# Side-chain swaps in a minibinder against a PAS domain-containing protein

The target is an arthropod PAS domain-containing protein.

Target sequence: MLASDSSFLLANAQIVEYPIVYCNESFCKISGYTRAEVMQKSCRCAFMYGDLTDKETIARIDEILENQYQDQFEILLYKKNSKSTFSSPPFHLIMRWVQFPATSVYFIEARNFPRS

Starting binder: GLTPGQQAELNMYKKVLRTILKDYWEYGDSEEEMKNNIKRVIAAAAGALSDKTKNDAIKEFEDFFNSKESYPLEVLEELYNFAAGLIKKLLELQ

The predicted pose of the binder on its target:
């Protein structure tokens, strides 16, 4: 069940770059990007990577998509323009990658990861 | 009928549709944005089906959407049921 604060993307899994075909408003808010800016980019979300985004986690995303796996893990991502200032740190997301084979889409859910 | 996997996909698309309606009703998306977002979801649900099948479903939804003069809650429920029905039919064709 999607909560009102749930952020997600849908991506076309038939195309090797896995372009985003829909994102909800909640995702636009947490990322700082407009829907128009997110659409057609790869669901790898590389446009949100930054200096603190772990390279092993990036390789894990690549492996998931290349092999059509499903997985869930924490990742550090950057909001639009946060790389050019120190105004906000990267944020921790739990991203869950779910493959739906009948229509060949990926559903990618993003939730804030609580920090202690 | 749908396989259990297809039913899970339909349930996912239904949740997406509810989010699109909520974005209009609560978060101020325009009527045009709501229409286009539902069209995008129908296109995604068409999967590997022919472009003709995909475009026919999108046009059927667009005609239904455009037949409405306003979008109160009752009409949003009609849009939801209509789009979910189209998506179910598209899944049945896979």
């Amino acid at each position: 069940m999607l909560a009102s604060d749930s952020s997600f993307l849908l991506a076309n899994a038939q195309i090797v770059e896995y372009p985003i075909v829909y994102c909800n408003e909640s995702f636009c808010k947490i990322s700082g990007y407009t829907r128009a800016e997110v659409m057609q980019k790869s669901c790898r979300c590389a446009f949100m990577y930054g200096d603190l985004t772990d390279k092993e986690t990036i390789a894990r995303i690549d492996e998931i998509l290349e092999n059509q796996y499903q997985d869930q893990f924490e990742i550090l991502l950057y909001k639009k323009n946060s790389k050019s200032t120190f105004s906000s740190p990267p944020f921790h997301l739990i991203m869950r990658w779910v493959q739906f084979p009948a229509t060949s889409v990926y559903f990618i859910e993003a939730r804030n990861f609580p920090r202690s | 009928g749908l396989t259990p996997g297809q039913q899970a996909e339909l349930n996912m698309y239904k949740k997406v549709l509810r989010t699109i309606l909520k974005d209009y009703w609560e978060y101020g998306d325009s009527e045009e944005e709501m229409k286009n977002n539902i069209k995008r979801v129908i296109a995604a649900a068409a999967g590997a089906l022919s472009d003709k099948t995909k475009n026919d479903a999108i046009k059927e939804f667009e005609d239904f959407f455009n037949s409405k003069e306003s979008y109160p809650l009752e009409v949003l429920e009609e849009l939801y049921n209509f789009a979910a029905g189209l998506i179910k039919k598209l899944l049945e064709l896979q």

All structures and binding outcomes here are computed predictions, not measurements.

## Trial 1: E9→V, V16→F

The E9→V, V16→F variant is predicted to bind far worse than the starting binder, our reference until a variant surpasses it. Both swaps lie in helix 1. Binder E9 rests against target F100 and A102 and hydrogen-bonds to A102 and T103, which valine's side chain cannot do. Binder V16 meets target F8 and Y22, where phenylalanine may be too bulky. The variant cannot be placed reliably, and either swap could be responsible.

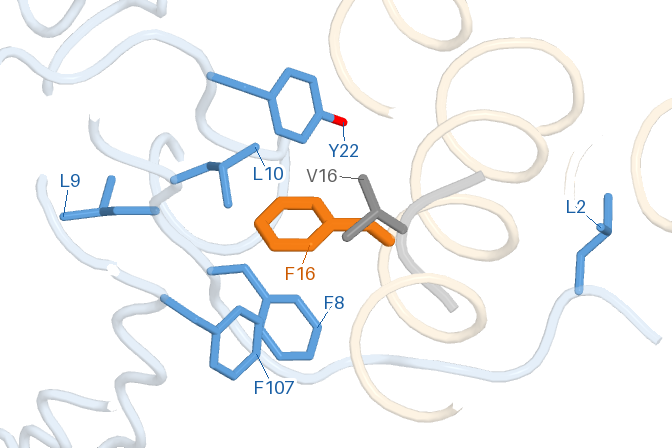
V16→F near target F8, Y22 and F107, with the old side chain gray, the new one orange and target residues blue. The close-ups each come from a single predicted structure, whose polar contacts are dashed; some don't hold up in repeat predictions, and the text doesn't count them.

## Trial 2: Y13→V, K15→M, A48→N

The Y13→V, K15→M, A48→N variant is set against the reference, and its computed binding is far inferior. In helix 1, M15 gains contact with target F8 and F107, while loop residue N48 hydrogen-bonds to target Q14 and S104. However, V13 scarcely reaches target T103, against which tyrosine both packs and hydrogen-bonds. That loss is a plausible cause, though it is not isolated.

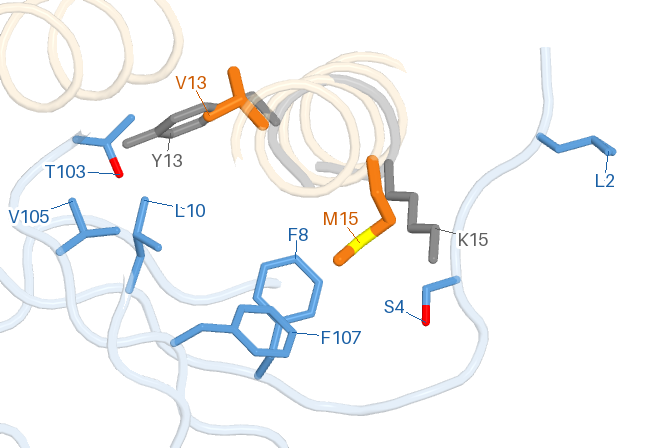
K15→M and Y13→V with target F8, T103 and F107.

## Trial 3: N37→Y

The N37→Y variant's affinity is estimated to be close to that of the reference. In helix 2, asparagine touches target Y22, and the larger tyrosine also reaches target R35 and M39. The wider contact brings no evident benefit, so N37 stays.

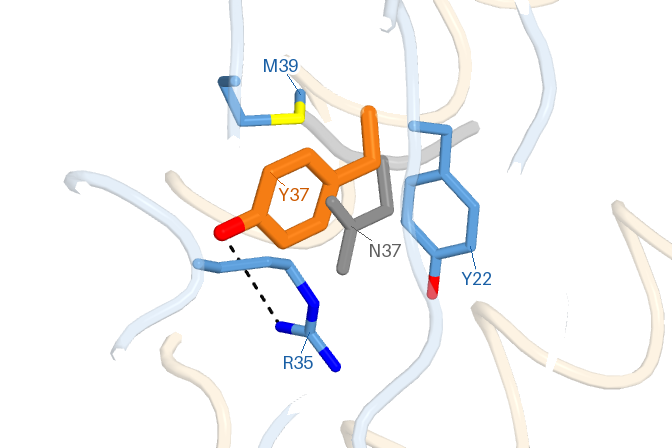
N37→Y beside target Y22, R35 and M39.

## Trial 4: M12→Q, I20→M, A44→E

For M12→Q, I20→M and A44→E, the model expects binding to fall sharply. In the reference, M12 lies against target L10, F100 and F107, I20 meets target Y22, and A44 in helix 2 grazes target V21, T103 and V105. No dependable arrangement emerges for the variant. Polar glutamine and charged glutamate probably suit these largely hydrophobic surfaces poorly.

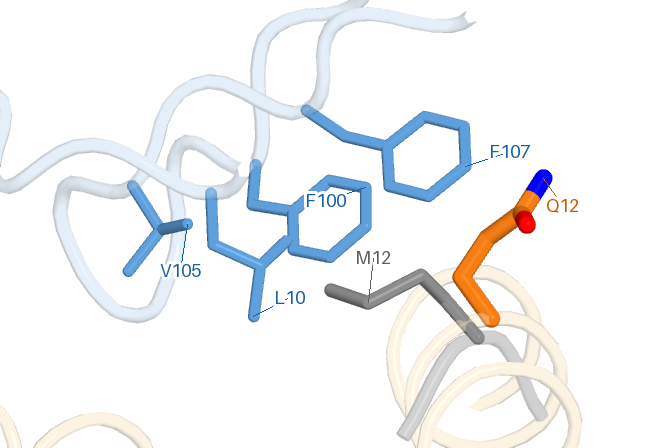
M12→Q among target L10, F100, V105 and F107.

## Trial 5: G47→P

Once G47→P is introduced, the design becomes a much weaker binder in the model. This loop glycine only brushes target Q14 and T103, whereas proline sits against T103. The contacts do not explain the drop; proline's ring may forbid a backbone shape that glycine allows.

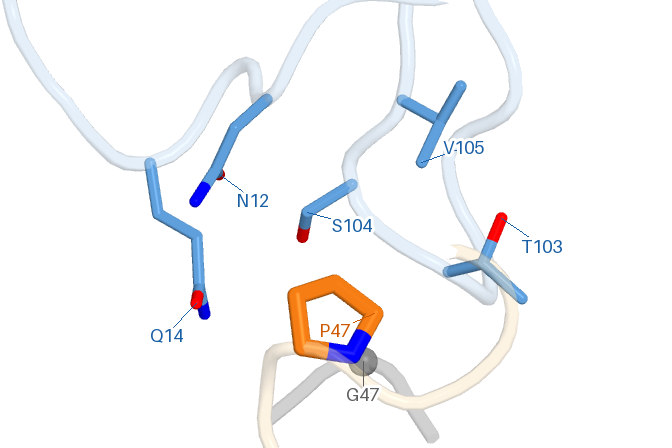
G47→P near target Q14 and T103.

## Trial 6: Q6→L, E9→F, D29→W

The Q6→L, E9→F, D29→W variant is predicted to bind worse than the reference. Binder L6 and F9 both touch target F100, but the glutamate's hydrogen bonds vanish. In the loop after helix 1, W29 trades a salt bridge with target R35 for broader packing and a hydrogen bond to target E25. The binder shifts, and its Y13 loses the bond to target T103. The added packing apparently fails to repay these losses.

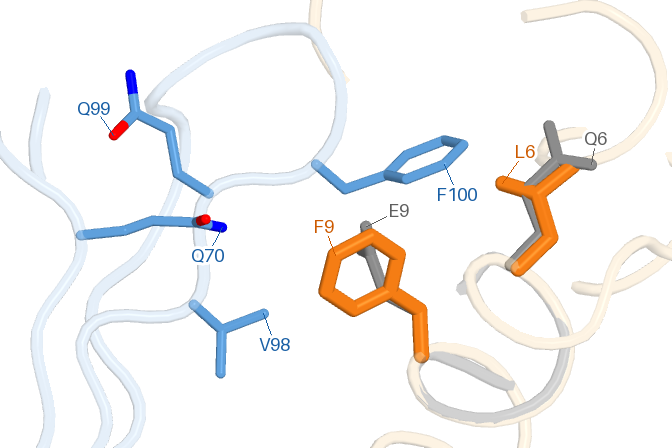
E9→F and Q6→L near target F100, with the old binder laid onto the new pose.

## Trial 7: E9→D, Y13→K, K15→I

Set against the reference, the E9→D, Y13→K, K15→I variant shows far inferior predicted binding. Its position on the target is uncertain. Binder K15 has no steady partner to lose, but E9 and Y13 both hydrogen-bond to target T103. Shortening one and replacing the other's ring may loosen helix 1 from that target loop.

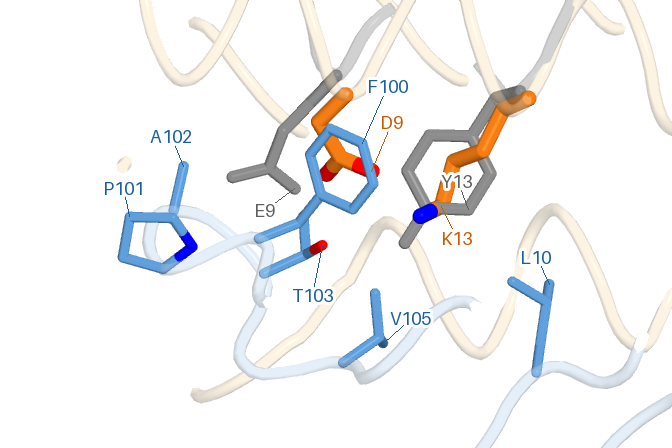
E9→D and Y13→K near target A102 and T103, with the variant laid onto the earlier pose.

## Trial 8: I20→V, A48→K

The I20→V, A48→K variant's affinity is estimated to be higher than that of the reference. The smaller V20 keeps contact with target Y22. Where alanine hardly reaches target Q14, the long K48 hydrogen-bonds to the backbone of target P101 and lies along T103 and S104. An amine suits a backbone carbonyl, although either swap may contribute. This variant becomes the reference.

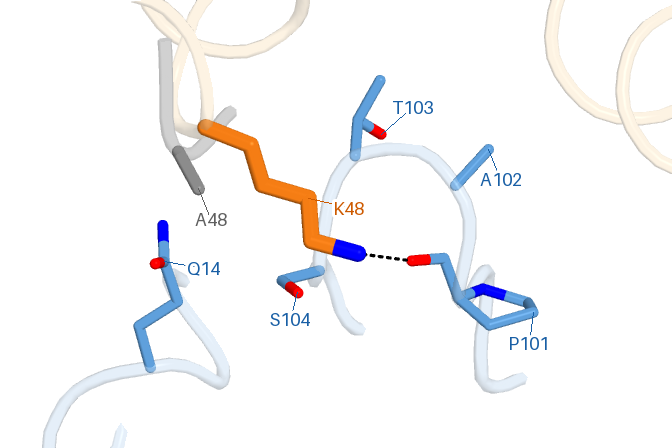
A48→K with target Q14, P101, T103 and S104.

## Trial 9: E9→D, N37→E

For E9→D with N37→E, the model expects binding to fall steeply. It finds no convincing complex. Aspartate keeps the charge of binder E9 but may be too short to reach the backbone of target A102 and T103. The swap at binder position 37 adds a charge beside target Y22 and could also matter.

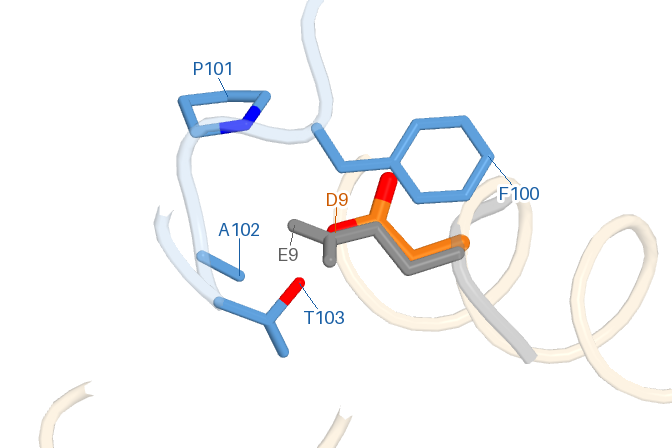
E9→D beside target F100, A102 and T103.

## Trial 10: E9→Y, K22→L

Once E9→Y and K22→L are introduced, predicted binding becomes much weaker. The new contacts cannot be assigned with confidence. Binder K22, in helix 1, only skims target L2, S4 and D5, so replacing the hydrogen-bonded E9 with a bulky ring seems the likelier cause.

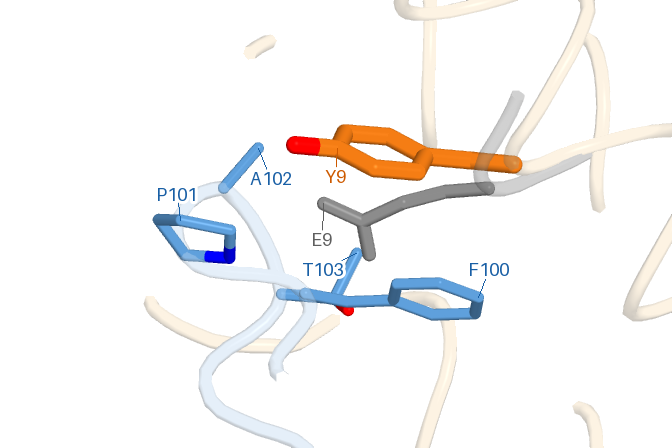
E9→Y near target F100, A102 and T103.

## Trial 11: D29→E

The D29→E variant is predicted to bind better and becomes the reference. Both acids form a salt bridge with target R35 while lying near the like-charged target E25. Elsewhere, binder Y27 exchanges contact with target E25 for a hydrogen bond to target D5, and binder D23 loses its salt bridge to target R35. These mixed changes do not clearly explain the gain.

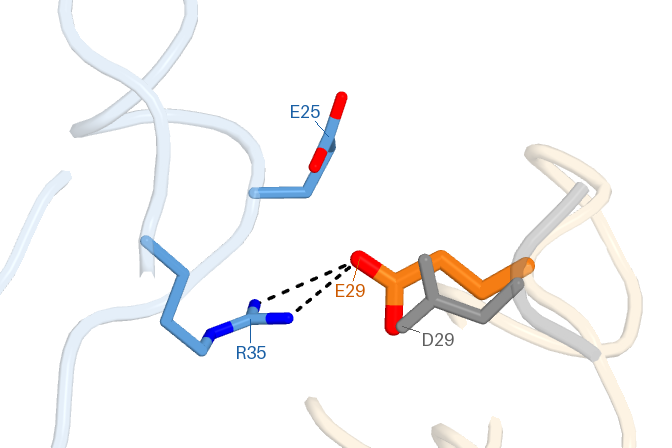
D29→E with target E25 and R35.

## Trial 12: T19→S

The T19→S variant is set against the reference, and its computed binding is indistinguishable. Lacking threonine's methyl group, this helix 1 residue still touches target F8 and now hydrogen-bonds to target N24. Binder K15 and V16 also reach target F107, without evident advantage. The swap is not kept.

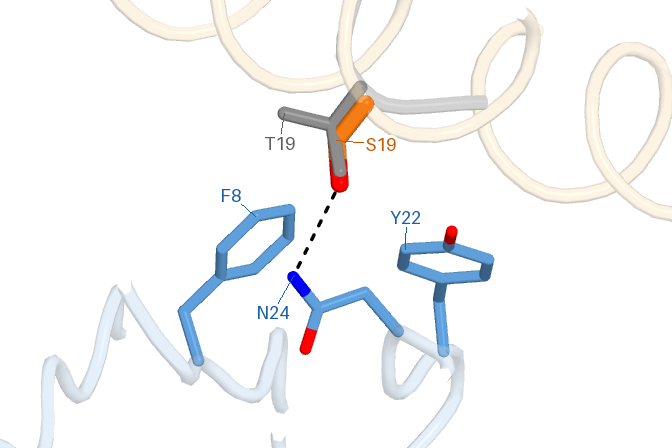
T19→S beside target F8, Y22 and N24.

## Trial 13: T19→S, E29→D, A44→V

The T19→S, E29→D, A44→V variant's affinity is estimated to be higher than that of the reference. Binder S19 again bonds to target N24, and D29 retains the salt bridge with target R35. Where alanine makes only glancing contact, V44 settles against target N12, V21 and V105. Since S19 alone is neutral and D29 ranks below E29 in trial 11, better filling by valine is the likeliest explanation, though untested alone. All three swaps carry forward.

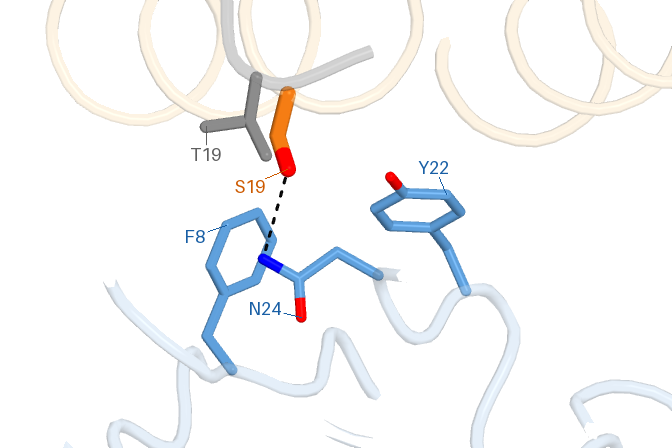
T19→S with target F8, Y22 and N24.

## Trial 14: E9→Q, K48→R

For E9→Q with K48→R, the model expects binding to fall. Binder Q9 touches target T103 without glutamate's hydrogen bonds. Binder K48 bonds to target P101, A102 and S104, whereas arginine merely grazes target Q14. Binder Y13 also leaves target T103. Together, these conservative swaps appear to loosen the hold on the target loop.

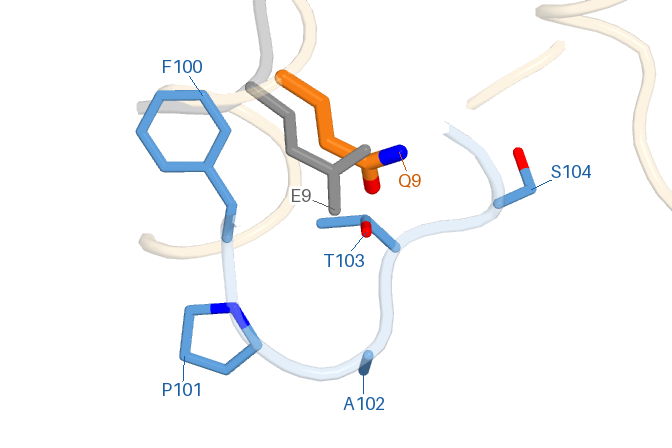
E9→Q near target A102, T103 and S104.

## Trial 15: E9→L, K15→A, R40→Y

Once E9→L, K15→A and R40→Y are introduced, the design becomes a far weaker binder in the model. No trustworthy placement results. Leucine cannot supply the hydrogen bonds of E9, and alanine removes a lysine that now touches target F107 and pairs with target E109. Binder R40, in helix 2, rests on target M39, so any of the three could contribute.

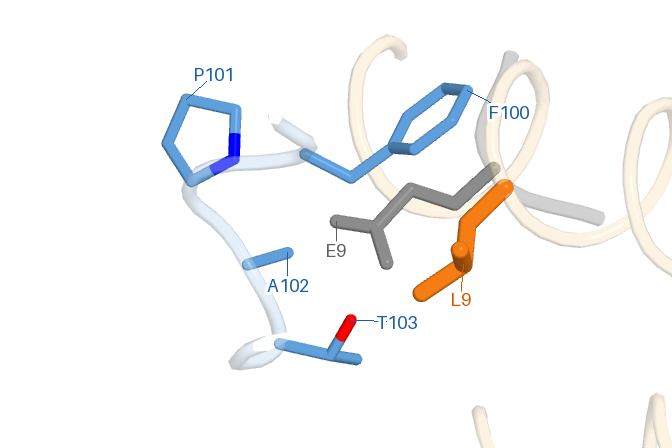
E9→L beside target F100, A102 and T103.

## Trial 16: E9→S, N37→D

The E9→S, N37→D variant is predicted to bind about as well as the reference, which stays. Binder S9 touches target T103 but lacks glutamate's hydrogen bonds, while binder A8 now meets target F100. Binder D37 remains against target Y22 and gains a salt bridge with target R35, as binder D23 loses its own. The gains may offset the losses; evidently E9 is replaceable in this combination.

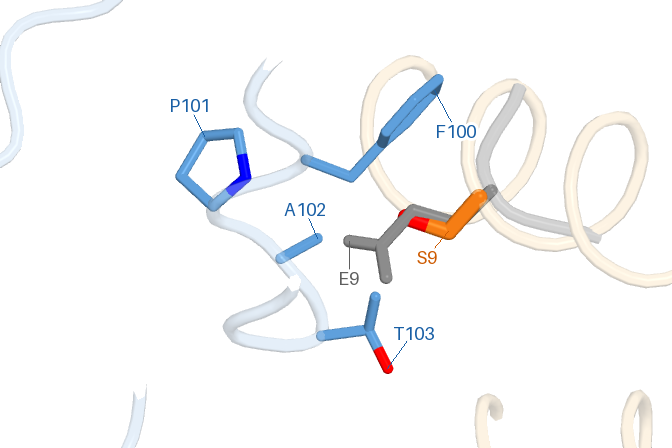
E9→S with target F100, A102 and T103.

## Trial 17: K15→Y, V20→F, Y27→D

Set against the reference, the K15→Y, V20→F, Y27→D variant shows far inferior modelled binding. Along helix 1, Y15 contacts target F8 and F107 but forfeits the salt bridge to target E109, while D27 gains one with target K29. Binder F20 still touches target Y22 but loses the backbone hydrogen bond. Nearby, binder V16 parts from target Y22 and binder S19 loses its bond to target N24, suggesting that the larger rings disturb the helix's fit.

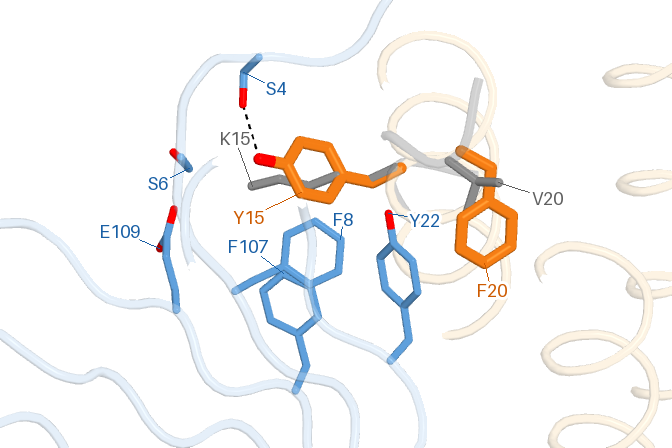
K15→Y and V20→F among target F8, Y22, F107 and E109.

## Trial 18: K22→F, Q94→M

The K22→F, Q94→M variant's affinity is estimated to be close to that of the reference. Binder F22 exchanges a salt bridge with target D5 for contact with target L2, A3 and S4. The binder's terminal M94 leans on target T103, which glutamine scarcely reaches. The exchange seems even, and neither swap is kept.

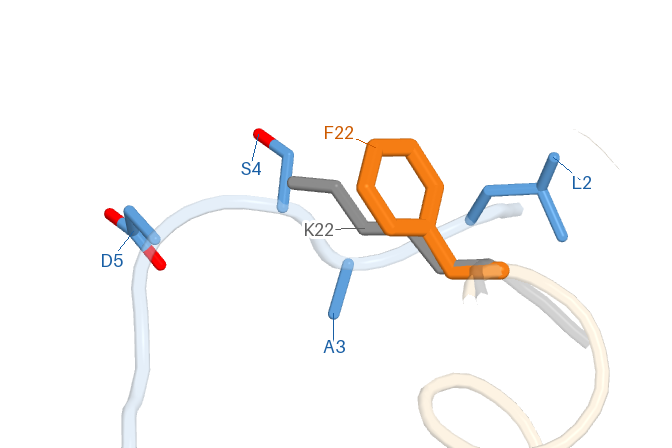
K22→F near target L2, A3, S4 and D5.

## What the target wants

The best design comes from trial 13 and is predicted to bind far better than the start. It carries T19→S, I20→V, A44→V and A48→K, with position 29 back to aspartate.

Final binder: GLTPGQQAELNMYKKVLRSVLKDYWEYGDSEEEMKNNIKRVIAVAAGKLSDKTKNDAIKEFEDFFNSKESYPLEVLEELYNFAAGLIKKLLELQ

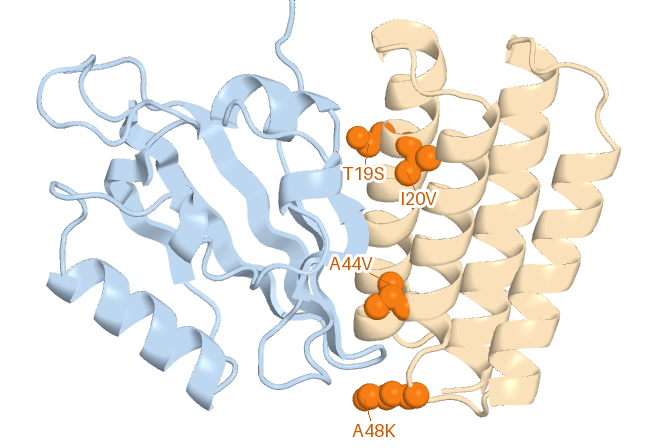
The final complex, with the target pale blue, the binder pale orange and side chains that differ from the start as orange spheres.

The predictions favor nonpolar side chains of modest size against the target's strands. Binder M12, V16 and V20 cover target F8, L10, Y22, F100 and F107, while binder V44 meets target V21 and V105.

Around this core, they favor polar groups of suitable reach. Binder E9, Y13 and K48 hydrogen-bond to the target loop from P101 to S104. Binder K15 pairs with target E109, and an acid at binder position 29 pairs with target R35, with glutamate preferred in the only direct comparison. Binder positions 19, 22, 37 and 94 tolerate some variation.

The predictions argue most directly against proline at binder position 47. Combined swaps also caution against rings at 16 and 20, polar or charged residues at 12 and 44, and losing Y13. Glutamate is the safest choice at position 9, since every variant replacing it ranks lower except the one pairing S9 with D37.